Mutations in a minibinder against a fungal DNA helicase

The starting design was a 67-residue helical minibinder, modeled against a DNA 3'-5' helicase from Ajellomyces capsulatus, or possibly one domain of it. Every complex described here was a computer model, and every binding outcome was a prediction drawn from those models, not a measurement.

Target sequence: MPELIGKYSHPDHVKQQYGVIEACLKRLLRDGKPESTLCPHPEQVRTVRRLIYGYGDTLFIARTGFGKSLILHSYSILTGRITIQLVPLTGLGEQQQRDIAEFPGARPCMITADSKRAEHSWLQSIQRGLYTHVLLSPEQALSKVFKGALMKPDFQARIGLVAIDECHLIHQWKNFRTQFAMLGQLRLLLREDIVWFGCTATASSAFI

Starting binder sequence: MTPKEAFAKMIEMVENVDNIDFEDVEELKAEVDKLEGPKGEDAKFKFRIAANAMRHAIRLRKAKENQ

Predicted complex (target, then binder):
Amino acid sequence: MPELIGKYSHPDHVKQQYGVIEACLKRLLRDGKPESTLCPHPEQVRTVRRLIYGYGDTLFIARTGFGKSLILHSYSILTGRITIQLVPLTGLGEQQQRDIAEFPGARPCMITADSKRAEHSWLQSIQRGLYTHVLLSPEQALSKVFKGALMKPDFQARIGLVAIDECHLIHQWKNFRTQFAMLGQLRLLLREDIVWFGCTATASSAFI
Amino acid sequence: MTPKEAFAKMIEMVENVDNIDFEDVEELKAEVDKLEGPKGEDAKFKFRIAANAMRHAIRLRKAKENQ
């Protein structure tokens, strides 16, 4: 049970926080289909509440098909804040981008490389708030271009979550030691109130 | 309107989102924005979450109507 309350919540209002979040997730799950009886699992509601109210970094472990995607994708829709999704490999990032795009209202943008056109296009679009999720590698997150964007307080204020889907695969990253160190560097560049979220079907001792 | 009434209303609207439009969300926002004190600030934050969910659902409904 979370002992901390967010900036705008009081302990005697915790039940109402759960109530609002459950009602909202129910509508997102049902996608406007009046015949749907889908309900969010209590653990999904609890986890989304933790992320929204900033109770701290979260590792979510659940079997494939448990619905971790509702947690990962709904955060940005409900808060209006950007999720930075860290991906090490272009192929994995493209798959995650497609998975996010299937969630109604999610607008993912994958940053693949520093190019003249890509720099011009994606930075302007992100600064205008067009994307809910920005997918990039640890190397790209530490690039001069992205670090320059993070120096702008208005842009960093829009970021609420850093996420790693399939986080059990981190130790399989081609440049694991270097890329893992880059996560630590990125964390130092971001506001302390930004929450980090890992989700996986299995726990790995290398990740823990 | 009290913070309790605001909470009950926002839940009712989220659950009945298929029958509301953007104007209904803005009407409740105006009432919630009048709330003062710590309970008022708490209600405003809860409403922000509910409003984002409702606006999302309304946008999806209107997009489907355009096919």

The binder sat on the target mainly through its first and third helices. From helix 1, Phe7, Ile11 and Val14 lay along the target helix bearing Gln16, Val20, Ala23 and Cys24, and Asp18 in the following loop formed a salt bridge with target Arg27. Helix 3 ran from Asp42, beside target Tyr8 and His13, to His56 and Leu60, beside target Pro104. In between, binder Phe45 and Ile49 met a largely hydrophobic patch that included target Ile52, Tyr53 and Leu78.

Each candidate carried one mutation in the binder and was compared with the baseline, meaning the best design up to that point.

1. I11T, in helix 1, was computed to be unfavorable. Ile11 had rested against target Val20, but the binder now adopted a different pose, with Thr11 against target Phe176, Arg177 and Phe180 and hydrogen-bonded to the arginine. A small polar side chain probably suited Val20 poorly. The starting design remained the baseline.

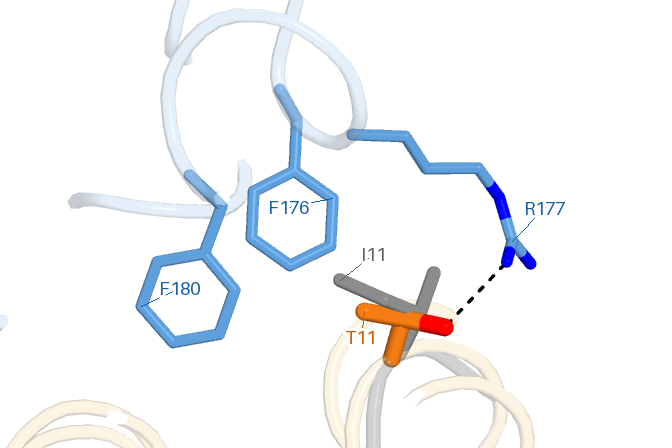
I11T near target Phe176, Arg177 and Phe180, with the old binder laid onto the new pose (old side chain gray, new one orange, target residues blue). The close-ups each come from a single predicted structure, whose polar contacts are dashed; the text goes by what most predictions agree on, which may be fewer bonds.

2. For N52S, in helix 3, the predicted effect was strongly negative. Asn52 had leaned on target Leu78 and hydrogen-bonded to its backbone, whereas the serine variant could not be placed reliably on the target. Serine can form hydrogen bonds too, but was probably too short to reach this partner. It was discarded.

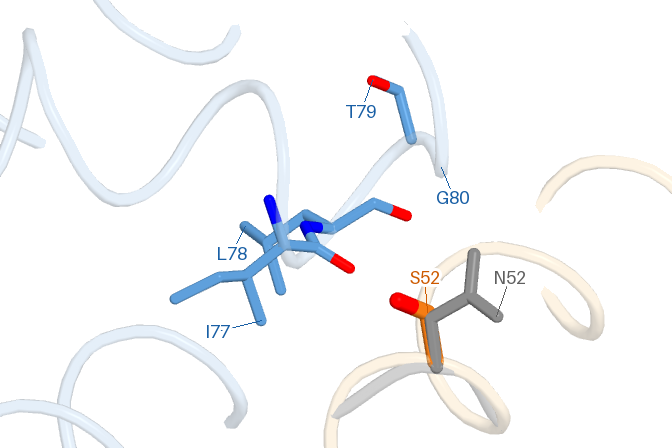
N52S laid onto the earlier pose, beside target Ile77, Leu78, Thr79 and Gly80.

3. M10A, in helix 1, was predicted to destabilize the complex greatly and was dropped. Met10 had only grazed target Val20, yet with alanine no dependable binding pose emerged. So faint a contact did not explain the loss; the methionine may have supported the packing of the binder's own helices.

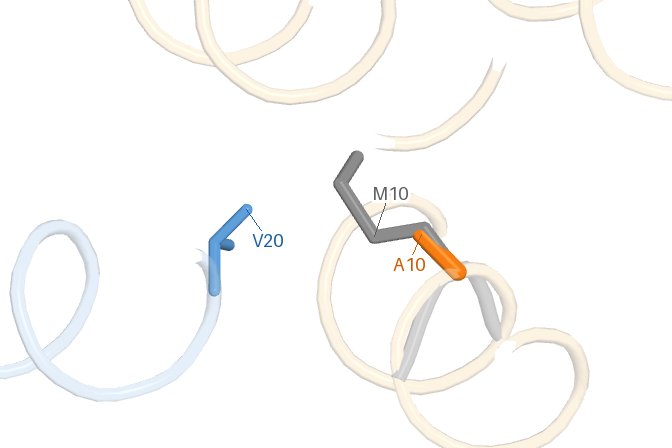
M10A laid onto the earlier pose, near target Val20.

4. A53Q, in helix 3, was computed to be highly unfavorable. Ala53 had sat against target Cys24, and with glutamine the binder's position became uncertain. The mutation would have put a polar amide among mostly nonpolar neighbors, plausibly without hydrogen-bond partners. The baseline kept alanine.

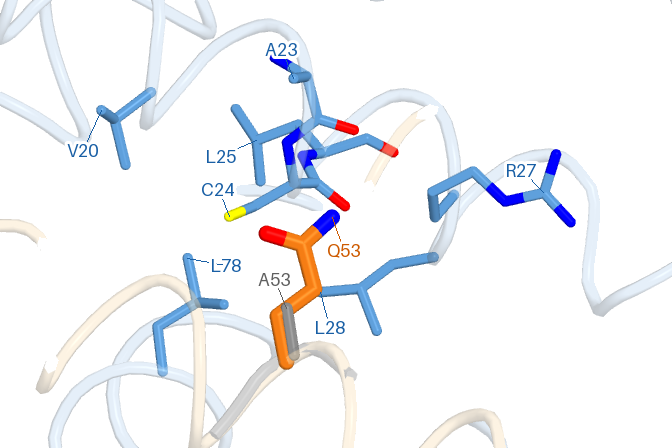
A53Q laid onto the earlier pose, with target Cys24, Leu28, Leu78 and their neighbors.

5. The predicted effect of I49E, also in helix 3, was severely negative. Ile49 had nestled among target Val20, Ile52, Leu78 and Thr79, while the glutamate variant settled into no convincing pose. Stripping water from a carboxylate is costly, and this patch probably offered little in return. Isoleucine stayed.

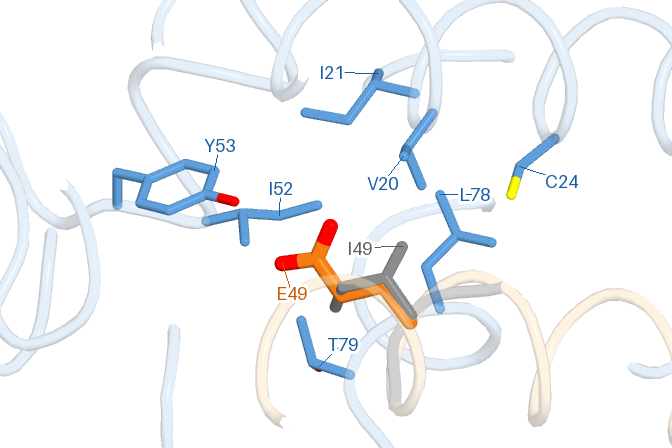
I49E laid onto the earlier pose, amid target Val20, Ile52, Tyr53, Leu78 and Thr79.

6. V14I, in helix 1, was predicted to stabilize the complex greatly. Both valine and isoleucine contacted target Ala23 and Cys24, and elsewhere binder Ile49 lost touch with target Val20 and Thr79. The contacts alone did not account for the gain, though the extra methylene may have filled the space over Ala23 and Cys24 more snugly. This candidate became the baseline.

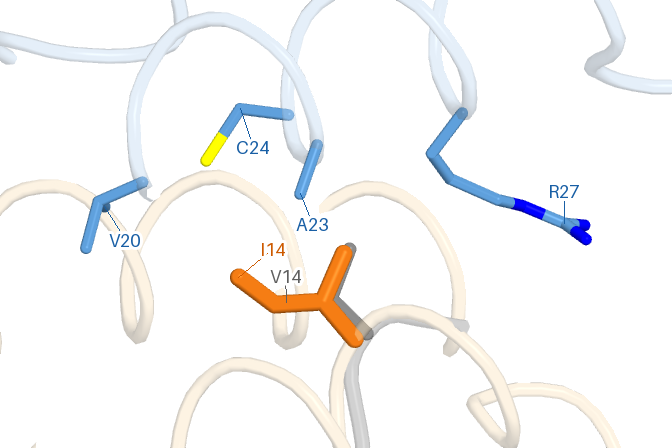
V14I with target Val20, Ala23, Cys24 and Arg27.

7. K4D, near the start of helix 1, was computed to be favorable. Lys4 had made no lasting contact with the target, whereas Asp4 hydrogen-bonded to target Gln16, and binder Ile49 also gained contact with target Tyr53. A short carboxylate is a good acceptor for a glutamine amide, which may explain the benefit. The baseline now carried both V14I and K4D.

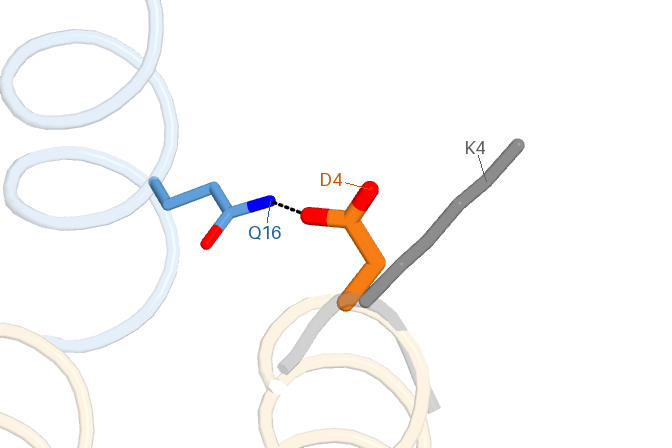
K4D beside target Gln16.

8. I11T, applied to this new baseline, had a strongly negative predicted effect. Unlike Ile11 against target Val20, Thr11 held no consistent contact. Binder Ile14 also lost target Cys24, and the hydrogen bonds from the binder's Glu41 backbone to target Tyr8 and from its Asp42 to target Gln17 disappeared. A hydroxyl here seemed to loosen both helices, and the mutation was again rejected.

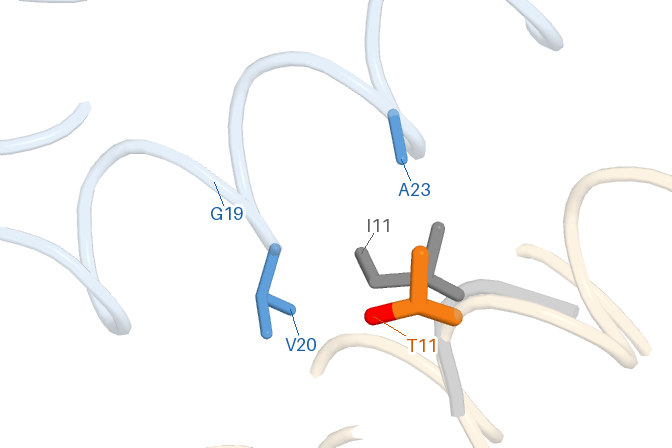
I11T with target Gly19, Val20 and Ala23.

9. A57S, in helix 3, was computed to be essentially neutral. Ala57 had not engaged the target steadily, while Ser57 hydrogen-bonded to Asp31 in a target loop. At the rim of an interface, such a bond may merely replace one to water. The baseline was unchanged.

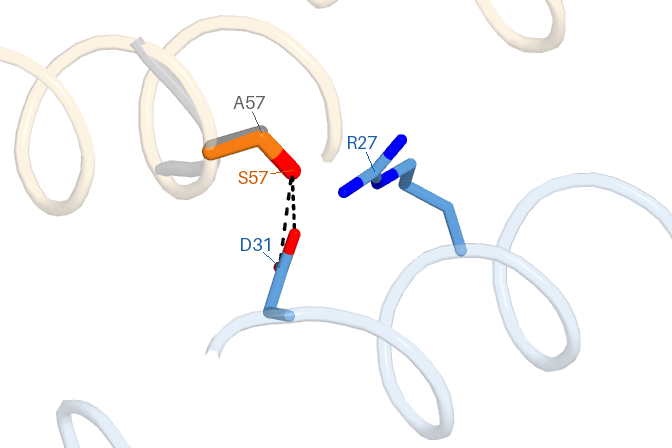
A57S near target Arg27 and Asp31.

10. A53L, in helix 3, was predicted to leave the stability of the complex about the same. Leucine kept alanine's contact with target Cys24 and also reached Arg27, Leu28 and Leu78, while binder Leu60 lost target Asp31. Since leucine's bulk was tolerated, the earlier glutamine had more likely suffered from polarity than from size. Leucine was not adopted.

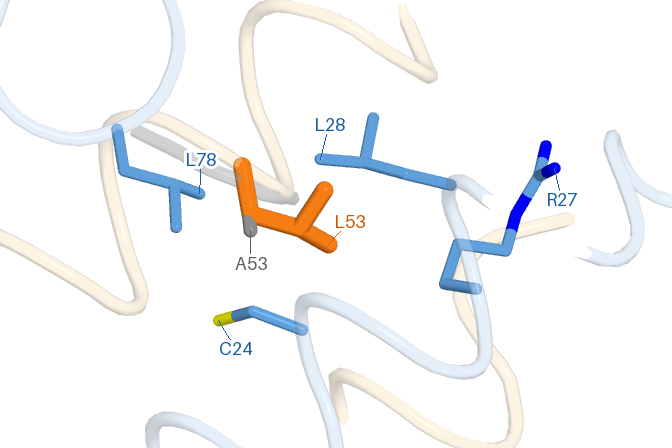
A53L with target Cys24, Arg27, Leu28 and Leu78.

11. For K39E, early in helix 3, the predicted effect was negligible. Lysine and glutamate each only brushed target His13, and the binder's Glu41 backbone lost its hydrogen bond to target Tyr8. Charge apparently mattered little at so peripheral a position, and the baseline kept lysine.

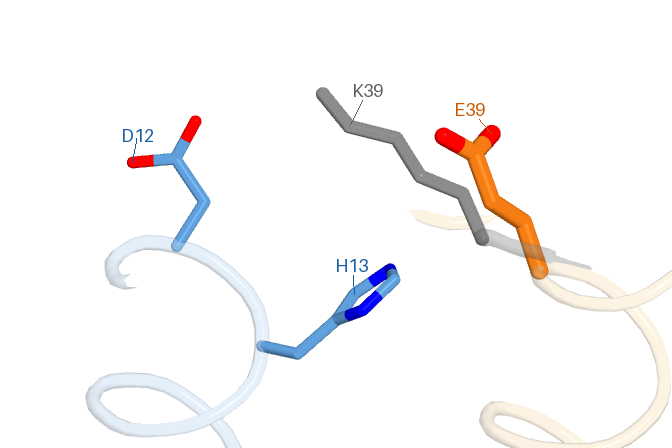
K39E near target Asp12 and His13.

12. I11V, in helix 1, was computed to be neither favorable nor unfavorable. Valine gave up isoleucine's packing against target Val20 and only skimmed Gly19 and Ala23. Valine and threonine are nearly the same size, so the comparison suggested that threonine's hydroxyl, more than its shortness or the lost contact, had caused the harm. Ile11 was retained.

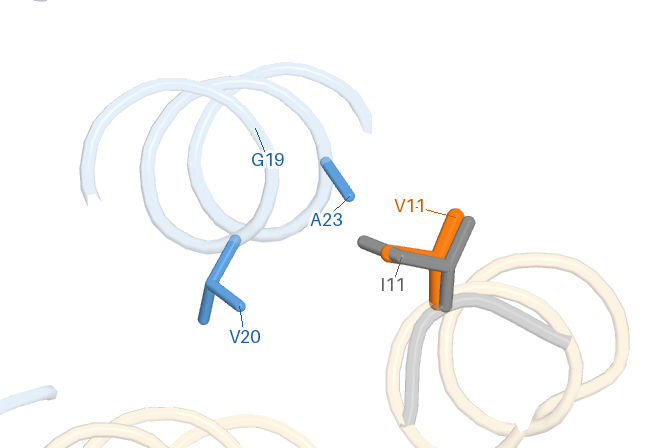
I11V with target Gly19, Val20 and Ala23.

13. F45Y, in helix 3, made no appreciable difference to the predicted stability. Phe45 had contacted target Met1, Leu4, Ile52 and Tyr53. Tyr45 kept Tyr53, met Ile5, Lys7 and Tyr8, and hydrogen-bonded to Arg81 and the Gly6 backbone. Binder Arg48 and Ile49 picked up target Ile5, binder Asp42 traded target His13 and Gln17 for a hydrogen bond to Tyr8, and the binder's Glu41 lost its backbone bond to that tyrosine. Gains and losses seemed to cancel, and Phe45 stayed.

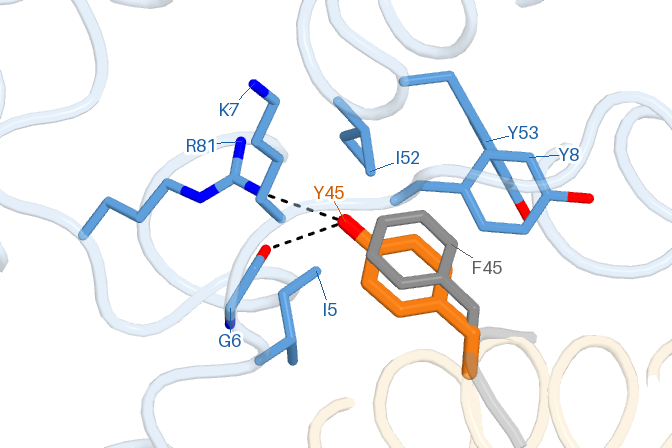
F45Y with target Ile5, Gly6, Lys7, Tyr8, Ile52, Tyr53 and Arg81.

14. A57R, in helix 3, was computed to be about neutral. Where alanine had lacked a regular partner, arginine lay against target Arg27 and Asp31 and formed a salt bridge with the aspartate. Meanwhile, the salt bridge between binder Asp18 and target Arg27 was lost. As with serine, engaging Asp31 brought no net predicted gain, so alanine remained.

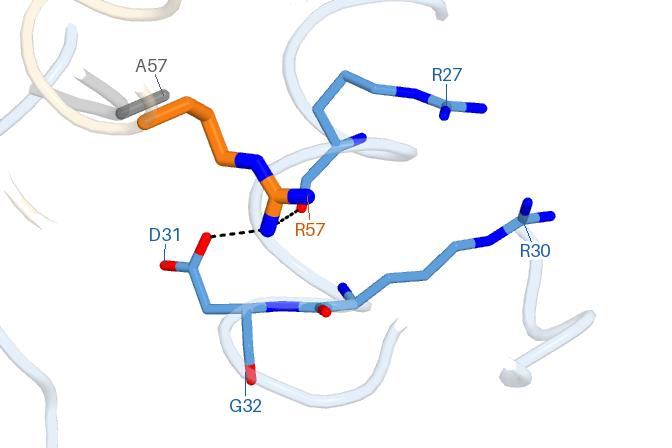
A57R with target Arg27, Arg30, Asp31 and Gly32.

15. D18Q, in the loop after helix 1, had little predicted effect. Gln18 replaced the salt bridge to target Arg27 with no stable contact. The binder's Val17 also lost Arg27, its Ile49 lost target Tyr53, and its Glu41 lost the backbone bond to target Tyr8. The salt bridge thus appeared dispensable, perhaps because water competed for both charges. The baseline stood.

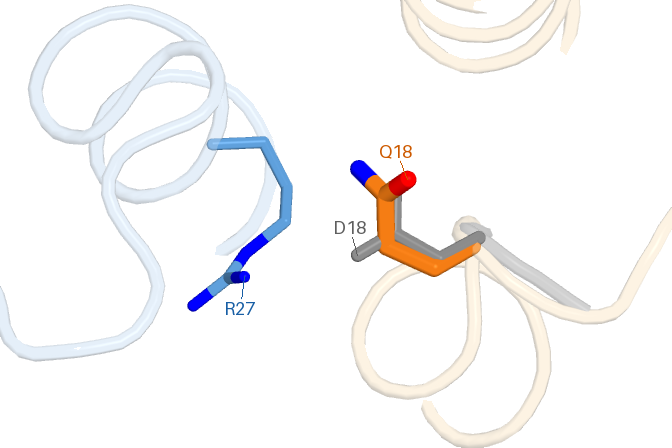
D18Q beside target Arg27.

16. E41Q, in helix 3, was predicted neither to stabilize nor to destabilize the complex appreciably. Both residues hydrogen-bonded to target Tyr8 through their backbone, and glutamine added some packing against it. A backbone bond needs no particular side chain, which probably explained the tolerance. The mutation was not carried forward.

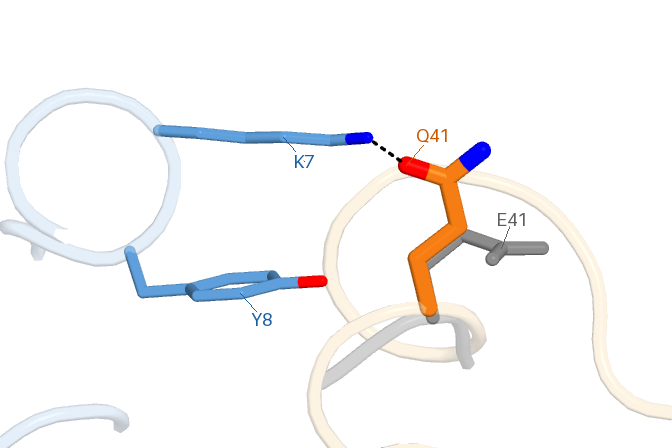
E41Q with target Lys7 and Tyr8.

The best design overall was candidate 7, combining V14I and K4D. Its modeled interface was confident, and it was computed to be far more favorable than the starting design.

Final binder sequence: MTPDEAFAKMIEMIENVDNIDFEDVEELKAEVDKLEGPKGEDAKFKFRIAANAMRHAIRLRKAKENQ

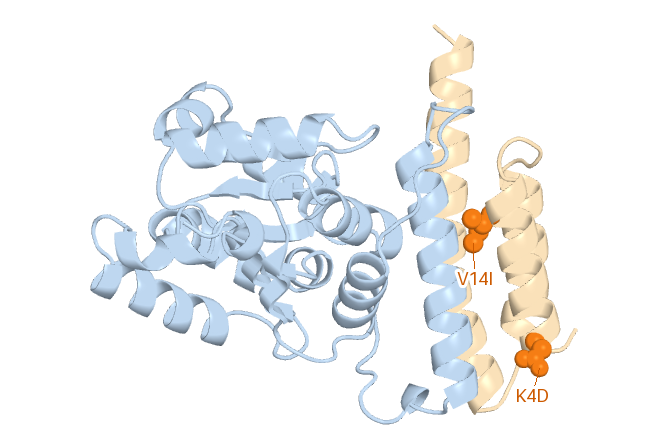
The whole final complex, with the target pale blue, the binder pale orange, and the side chains changed by K4D and V14I as orange spheres.

For this target, the predictions favored a nonpolar center on the binder: isoleucine at 14 over target Ala23 and Cys24, isoleucine or valine at 11, methionine at 10, isoleucine at 49 against target Ile52, Tyr53 and Leu78, and alanine or leucine at 53. Either phenylalanine or tyrosine served at 45. Among polar residues, they favored Asn52 for reaching the backbone of target Leu78 and Asp4 for pairing with target Gln16. Binder Phe7, Asp42, Lys46, His56 and Leu60 also lined the interface but were never mutated, so their preferences remained unknown.

The predictions weighed against polar or charged side chains at binder positions 11, 49 and 53, and against shortening Met10 or Asn52. Positions 18, 39, 41 and 57 tolerated the changes tried, but new contacts there brought no predicted gain in binding.